# A nanobody against a HigA2-like helix-turn-helix domain

An aspartate sits in a loop just past the end of a helix, offering a charged hydrogen-bonding partner beside a nonpolar patch of phenylalanine, isoleucine and leucine. This site belongs to a HigA2-like helix-turn-helix domain-containing protein from Hyphomicrobiales, and the binder is a nanobody of 113 residues. The structures and outcomes described here are all computational predictions rather than experimental measurements.

Target sequence: MKGTEDAYQSSGNIFADLELADAQELHLKSSLVIELRRQIEGRQLTQTAAAKILGMGQADLSKLLRGGLRGTSVERLMRMLTAFDQDVEITVRPHSRAGEGGRITVTPIPA

Starting nanobody: DVQLVESGGGLVQPGGSLRLSCAASESISGIKLMAWYRQGPGEQRELVAVIATNGVTVYADSVKGRFTISRDNAKNMVYLLMSNLRPEDTAVYYCNRLNGRPWGQGTQVTVSS

A model of the two together, with the target as the first chain:
Amino acid sequence: MKGTEDAYQSSGNIFADLELADAQELHLKSSLVIELRRQIEGRQLTQTAAAKILGMGQADLSKLLRGGLRGTSVERLMRMLTAFDQDVEITVRPHSRAGEGGRITVTPIPA
Amino acid sequence: DVQLVESGGGLVQPGGSLRLSCAASESISGIKLMAWYRQGPGEQRELVAVIATNGVTVYADSVKGRFTISRDNAKNMVYLLMSNLRPEDTAVYYCNRLNGRPWGQGTQVTVSS
């Protein structure tokens, strides 16, 4: 969460709440794509080679890496990371900060 | 840490063939991407070939059609069959996980008439 209060929080508007949930999912997907790009570039792979390893079309991979997140699930992004010998670990802990709800973050561990 | 020992290099004439071997100290069956790299004199180390556990292979354009990467997980071995060798293939060849560390000593391939 960016840390700013959203004017929609007080409205009771279900569409604003749904849009906030969608933004959190897109942020998670974007964070995973950033890590996927790092894995491809750190291995000095072309996008064509990476797509072959991932079993997908190069054009689809290119769209994904440019931020076309809509057609790709969080689960699939995690599986793509494991194809590059990455472990994806999910840790759930109690939220300790007052005033905001729980958050989802991605914290890559450098190789 | 997996220790890797490369072997099979040598002096060969242009058009010749060599088979490089890479022996791993531990099981490689859990490593999805294994690779061969090479480093020529004064050059940076470059990727030559990749093999995934599912059999997918990727090659640098400069070696496509001439080199074949393979792996034998039961023997903890990775191979690079090099054919129709050219002087520009002269390099120290290294085996590793894709983007892995540390590097072994490598094996020297010299292609010269």

Residues are numbered sequentially along each chain, without an antibody numbering scheme. Every edit is in the binder, and each design is compared with its parent, the best design up to that point.

At the start, the binder's CDR1 places Lys32 and Leu33 by the target's Asp85, and both hydrogen-bond to it through their backbones. In CDR2, Val56, Thr57 and Val58 lie along the target helix bearing Ala49, Lys52 and Ile53. In CDR3, Leu98 and Asn99 rest against the target's Arg43.

## Design 1

With Ile31→Leu/Leu33→Asn/Arg97→Tyr, the modelled interaction gets weaker. In the parent, Leu33 lies against the target's Ile53 and Phe84, while Ile31 and Arg97 only graze its Asp85. A polar amide is a plausible mismatch for that nonpolar patch, but the calculation finds no reliable pose in which to check this. The starting design remains the parent.

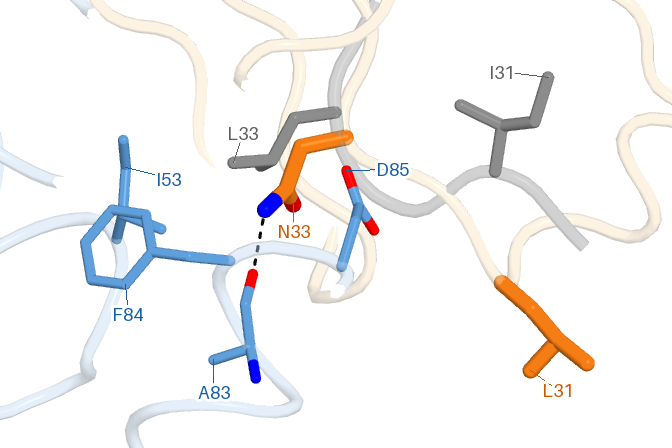
Leu33→Asn and Ile31→Leu near the target's Ile53, Phe84 and Asp85, with old side chains gray, new ones orange and target residues blue. Throughout, dashed lines are the polar contacts of just the one model drawn; the text goes by what most predictions agree on, which may be fewer bonds.

## Design 2

Val56→Ile/Leu98→Tyr is disfavored by the calculation. Val56 originally touches the target's Lys52, and Leu98 fits against its Arg43 and Leu45, with a backbone hydrogen bond to Arg43. Both replacements are larger, so crowding is possible, although the new complex is too uncertain to show it.

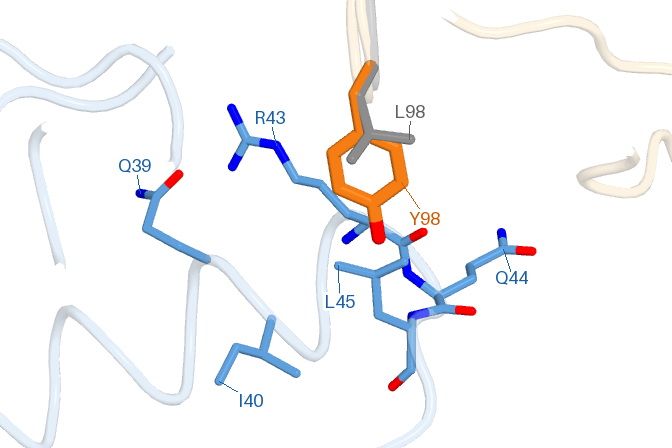
Leu98→Tyr, laid onto the parent's pose, beside the target's Arg43, Gln44 and Leu45.

## Design 3

Predicted affinity decreases with Lys32→Leu/Leu33→Phe/Leu98→Tyr. The parent's Lys32 hydrogen-bonds to the backbone of the target's Thr82 and leans on its Ala83. A leucine side chain cannot donate such a bond, and the other two edits put rings where leucines fitted. With no dependable pose, these possible costs cannot be separated.

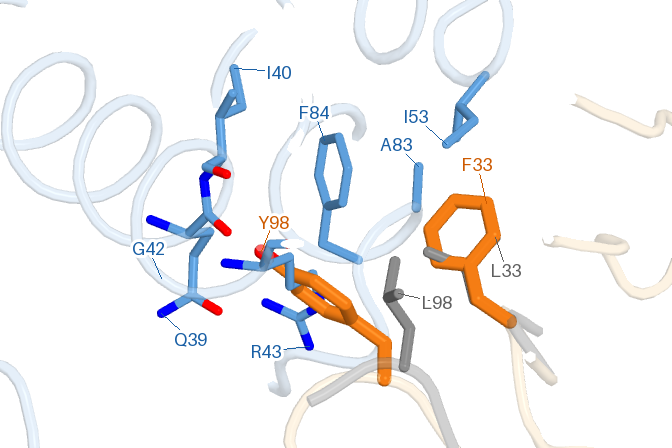
Leu98→Tyr and Leu33→Phe, laid onto the parent's pose, near the target's Arg43, Ile53 and Phe84.

## Design 4

The modelled interface deteriorates after Ile31→Leu/Val58→Ala/Arg97→Phe, and the binder's placement becomes uncertain. Of the three original residues, Val58 has the most substantial contact, covering the target's Ala49 and Ile53. Alanine would cover less of that surface. Removing Arg97's positive charge from the vicinity of the target's Asp85 may also matter.

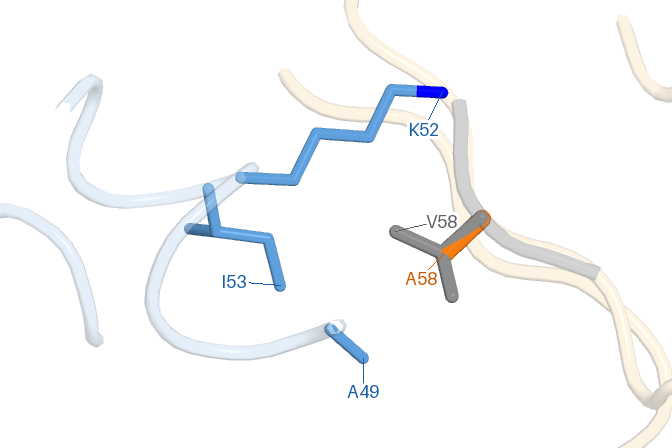
Val58→Ala, laid onto the parent's pose, facing the target's Ala49, Lys52 and Ile53.

## Design 5

Ile31→Lys/Leu33→Tyr/Val56→Gln is expected to be a weaker binder. A lysine at 31 could in principle pair with the target's Asp85, but no trustworthy pose emerges to support this. The other edits bring polar groups to places where hydrocarbon side chains met the target's Ile53, Phe84 and Lys52, which may spoil the fit.

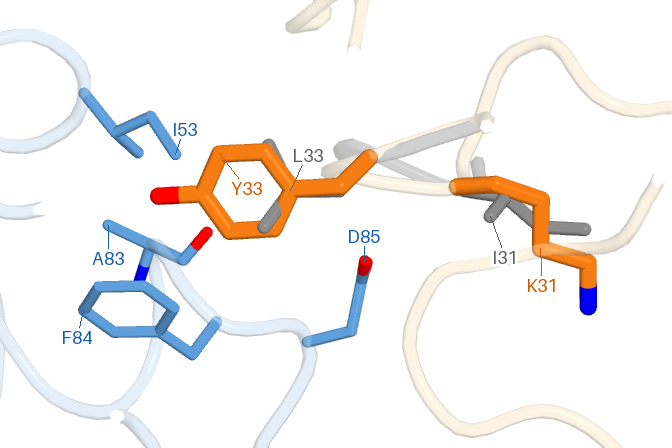
Leu33→Tyr and Ile31→Lys, laid onto the parent's pose, near the target's Ile53, Phe84 and Asp85.

## Design 6

For Lys32→Leu/Asn99→Glu, the modelled interaction weakens. Asn99 lies against the target's Arg43, so glutamate might seem a natural partner, yet the calculation settles on no clear pose. Any attraction there could be masked by the loss of Lys32's amine, which bonds to the target's Thr82. The starting design is still the parent.

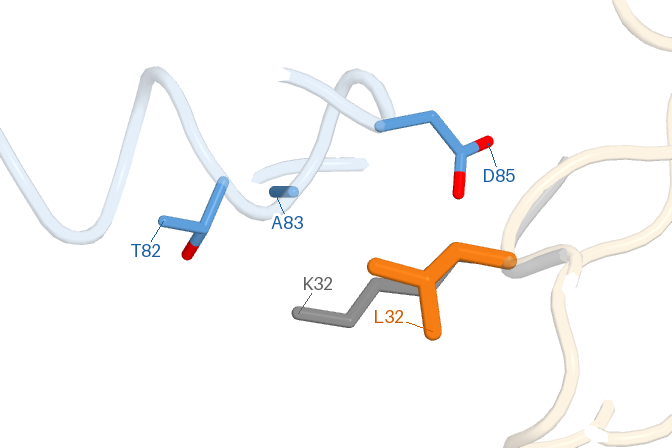
Lys32→Leu, laid onto the parent's pose, beside the target's Thr82, Ala83 and Asp85.

## Design 7

With Asn54→Thr/Asn99→Gly, the modelled interface improves. Position 54, in CDR2, makes no persistent target contact before or after, and Gly99 merely brushes the target's Arg43, where asparagine used to pack. The contacts therefore do not explain the gain. Glycine permits unusual backbone angles and may let CDR3 settle more easily, but neither edit is tested alone. This design becomes the parent.

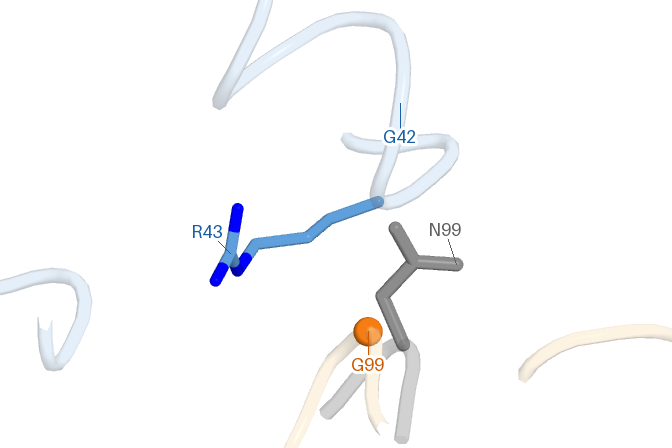
Asn99→Gly next to the target's Gly42 and Arg43.

## Design 8

Predicted affinity falls sharply with Lys32→Glu/Leu98→Asn, and no convincing pose remains. In this parent, Lys32 rests on the target's Asp85 as well as Ala83 and keeps its bond to Thr82. Glutamate would face a like charge and a helix end whose backbone carbonyls favor positive groups. Asn98 also gives up a leucine that lay against the target's Arg43 and Leu45, so the loss cannot be assigned to one edit.

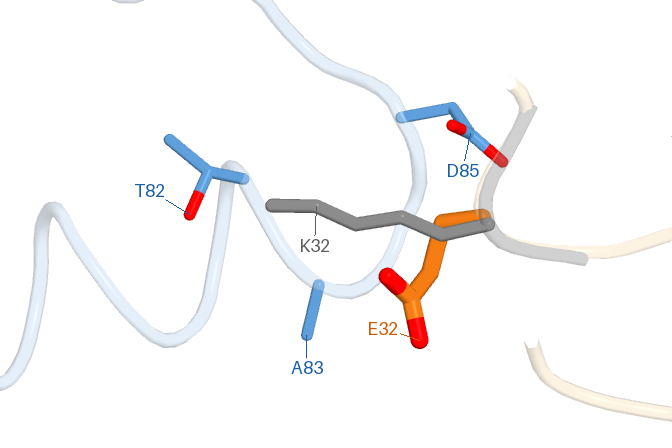
Lys32→Glu, laid onto the parent's pose, near the target's Thr82, Ala83 and Asp85.

## Design 9

Gly30→Tyr/Lys32→Tyr is strongly disfavored by the calculation. The parent's Gly30 has only a glancing contact with the target's Asp85, next to Lys32's firmer hold. Two rings add considerable bulk to CDR1 while removing a flexible backbone position and a positive charge. Any of these could contribute, and the predicted pose is too doubtful to tell.

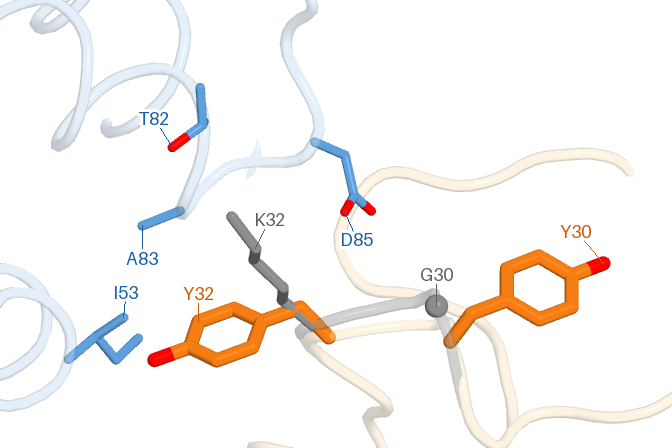
Lys32→Tyr and Gly30→Tyr with the target's Ile53, Thr82, Ala83 and Asp85.

## Design 10

After Leu33→Val/Val56→Ser, the modelled interaction is much weaker. Both edits trim nonpolar contacts: Leu33 reaches the target's Ile53 and Phe84, and Val56 meets its Lys52. The shorter side chains probably leave these surfaces poorly covered, though there is no reliable structure to confirm it.

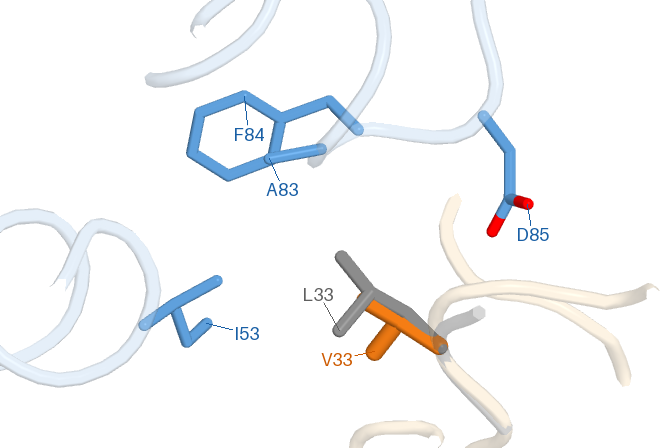
Leu33→Val, laid onto the parent's pose, near the target's Ile53, Phe84 and Asp85.

## Design 11

Lys32→Asn/Leu33→Phe is expected to be a far weaker binder. These edits alter both CDR1 residues whose backbones bond to the target's Asp85. Asparagine may be too short to reach the target's Thr82, and phenylalanine may be too broad for leucine's place by its Phe84. The pose is again unresolved, and Design 7 stays the parent.

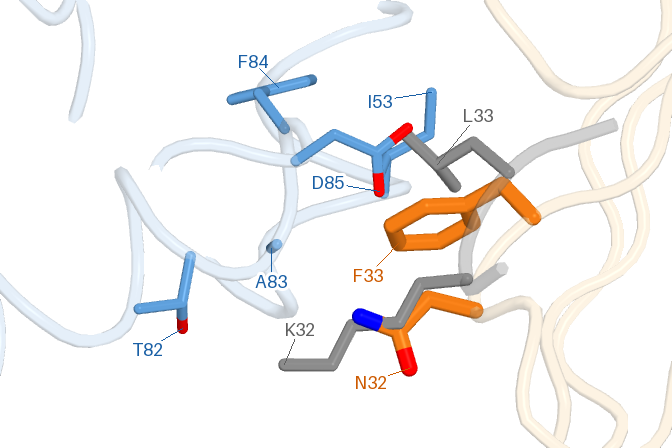
Leu33→Phe and Lys32→Asn with the target's Ile53, Thr82, Phe84 and Asp85.

## Design 12

Predicted affinity increases greatly with Ile31→Thr/Leu98→Asn/Arg101→Asp. The new residues themselves touch little. Thr31 grazes the target's Asp85 as isoleucine did, and position 101 has no lasting contact in either form. Asn98 only skims the target's Gly42 and Arg43, giving up leucine's packing and its backbone hydrogen bond.

The informative changes lie elsewhere. The binder's framework residue Tyr37 now lies against the target's Arg43 and hydrogen-bonds to its backbone, while Leu33 trades contact with the target's Ile53 for Arg43. A smaller, less engaged residue at 98 may give Arg43 room to meet these partners, and Asp101 may make the binder's charge more agreeable to an arginine-bearing site. Both are inferences, since no edit is isolated. Asn98 also appears in Design 8, which suggests that the accompanying Glu32 was the liability there. All three edits pass into the new parent.

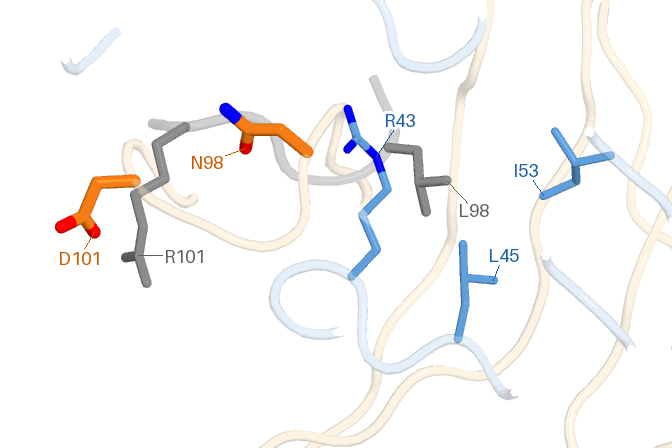
Leu98→Asn and Arg101→Asp with the target's Arg43, Leu45 and Ile53.

## Design 13

The modelled interface deteriorates badly with Leu33→Met/Val58→Gly/Asn98→Leu, leaving no credible pose. Glycine removes the side chain that spans the target's Ala49, Lys52 and Ile53, and methionine changes the shape presented to its Arg43 and Phe84. Restoring Leu98 could also disturb the new arrangement around Arg43, but this combination cannot establish that.

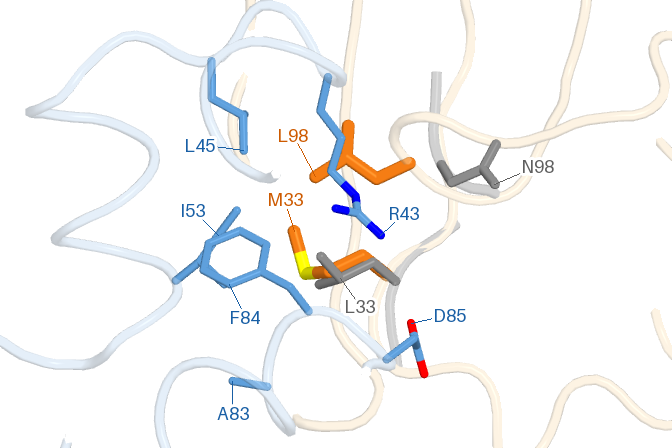
Leu33→Met and Asn98→Leu, laid onto the parent's pose, near the target's Arg43, Leu45 and Phe84.

## Design 14

Thr31→Pro/Leu33→Ile leaves predicted affinity essentially unchanged. Ile33 preserves leucine's contacts with the target's Arg43 and Phe84 and the backbone bond to Asp85, and it adds packing on Asp85. Pro31 has no steady contact. The binder's Ala52 gains contact with the target's Ile53, while Lys32 loses its hold on Thr82 and Ala83. Gains and losses may cancel, and the bond to Thr82 appears dispensable in this setting. Design 12 remains the parent.

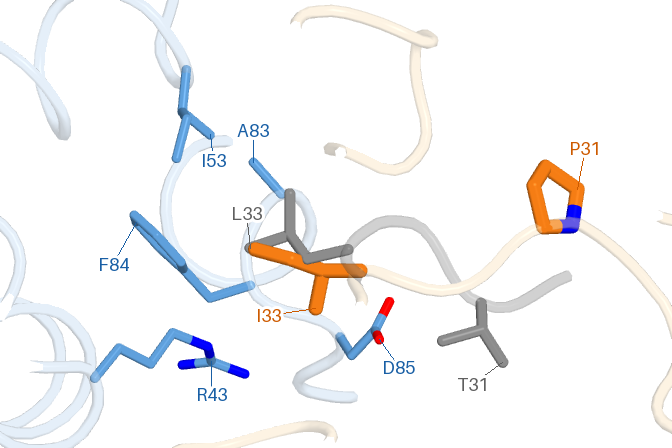
Leu33→Ile and Thr31→Pro near the target's Arg43, Phe84 and Asp85.

## Design 15

With Lys32→Gln/Asn98→Asp, the modelled interaction gets much weaker. Gln32 retains contact with the target's Ala83 and Asp85, including the backbone bond, but loses Thr82. Asp98 only brushes the target's Gly42 and Arg43, gaining no salt bridge. The pose shifts, and the binder's Tyr37 no longer packs against Arg43. Because Design 14 tolerates losing Thr82, the missing positive charge or the disturbance around Arg43 seems a likelier explanation.

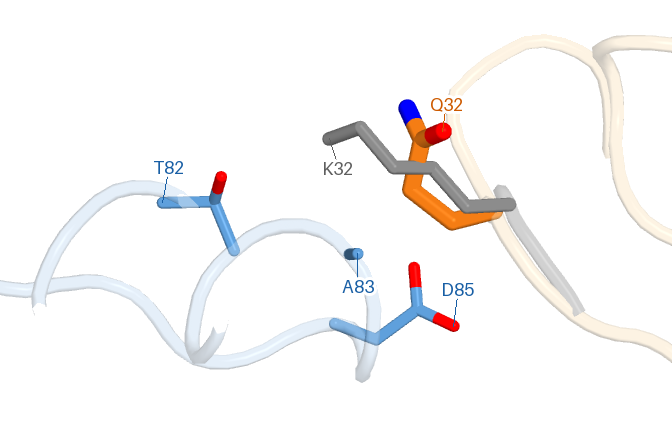
Lys32→Gln beside the target's Thr82, Ala83 and Asp85.

## Design 16

The calculation heavily disfavors Lys32→Gly/Leu33→Val/Val50→Ile. Gly32 keeps only its backbone bond to the target's Asp85. Val33 still touches the target's Arg43 but loses both Phe84 and its own bond to Asp85. In CDR2, Ile50 packs on the target's Leu45, which valine barely reached, while Val58 loses contact with Lys52. The added packing apparently cannot make up for the thinned CDR1 interface.

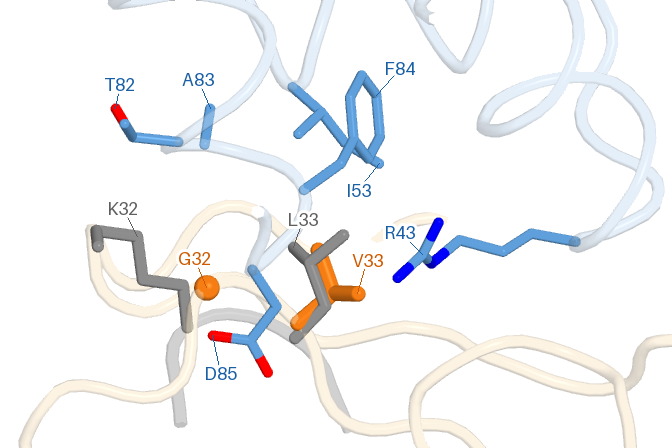
Leu33→Val and Lys32→Gly with the target's Arg43, Thr82, Phe84 and Asp85.

## Design 17

Thr31→Tyr/Val58→Met brings a large decrease in predicted affinity, with no well-defined pose. The parent's Thr31 is marginal to the target's Asp85, whereas Val58 sits against its Ala49, Lys52 and Ile53. Methionine is nonpolar but longer and more flexible, and may fit that helix less neatly. A bulky tyrosine could equally disturb CDR1.

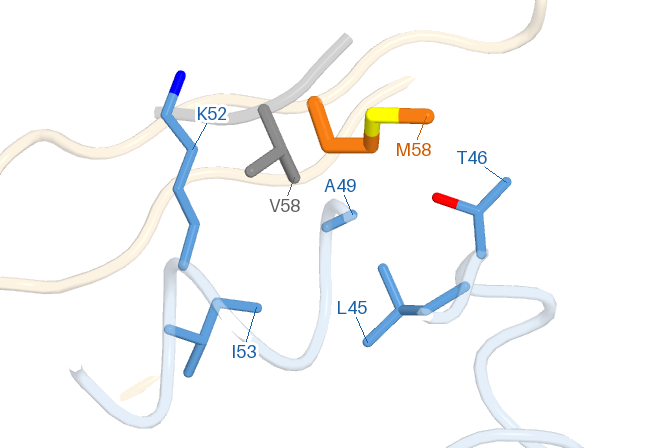
Val58→Met near the target's Leu45, Ala49, Lys52 and Ile53.

## What the target wants from a binder

The best design overall is Design 12, which carries Ile31→Thr/Asn54→Thr/Leu98→Asn/Asn99→Gly/Arg101→Asp. It is expected to be a much stronger binder than the starting nanobody, although its interface is predicted with only moderate confidence.

Final nanobody: DVQLVESGGGLVQPGGSLRLSCAASESISGTKLMAWYRQGPGEQRELVAVIATTGVTVYADSVKGRFTISRDNAKNMVYLLMSNLRPEDTAVYYCNRNGGDPWGQGTQVTVSS

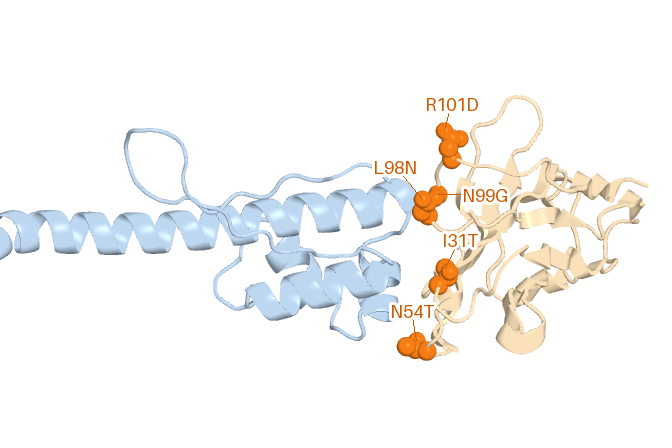
The final complex, with the target pale blue, the binder pale orange and side chains that differ from the start as orange spheres.

In CDR1, the predictions favor a long, positive side chain at 32, by the target's Thr82, Ala83 and Asp85, and leucine at 33, against its Arg43 and Phe84. Isoleucine at 33 is tolerated alongside Pro31. The backbones of both 32 and 33 should remain bonded to Asp85.

In CDR2, they favor compact valines at 56 and 58 along the target's Ala49, Lys52 and Ile53, with the backbone of Thr57 bonded to Lys52. The framework also carries the interface: Tyr37 offers a ring and a hydrogen bond to the target's Arg43, the backbones of the binder's Arg45 and Leu47 bond to the target's Gln44, and Leu47 packs on its Gln44 and Leu45. In CDR3, the favored combination is the small, neutral Asn98 and Gly99, which contribute little direct contact.

The calculation disfavors every design that replaces Lys32, Val56 or Val58, or that puts an aromatic, polar, shorter or unbranched side chain at 33. Designs with an acid at 98 or 99, next to the target's Arg43, also fare poorly. Since every edit comes with others, these are patterns across combinations, and they point toward preserving the CDR1 and CDR2 contacts while varying the residues around them.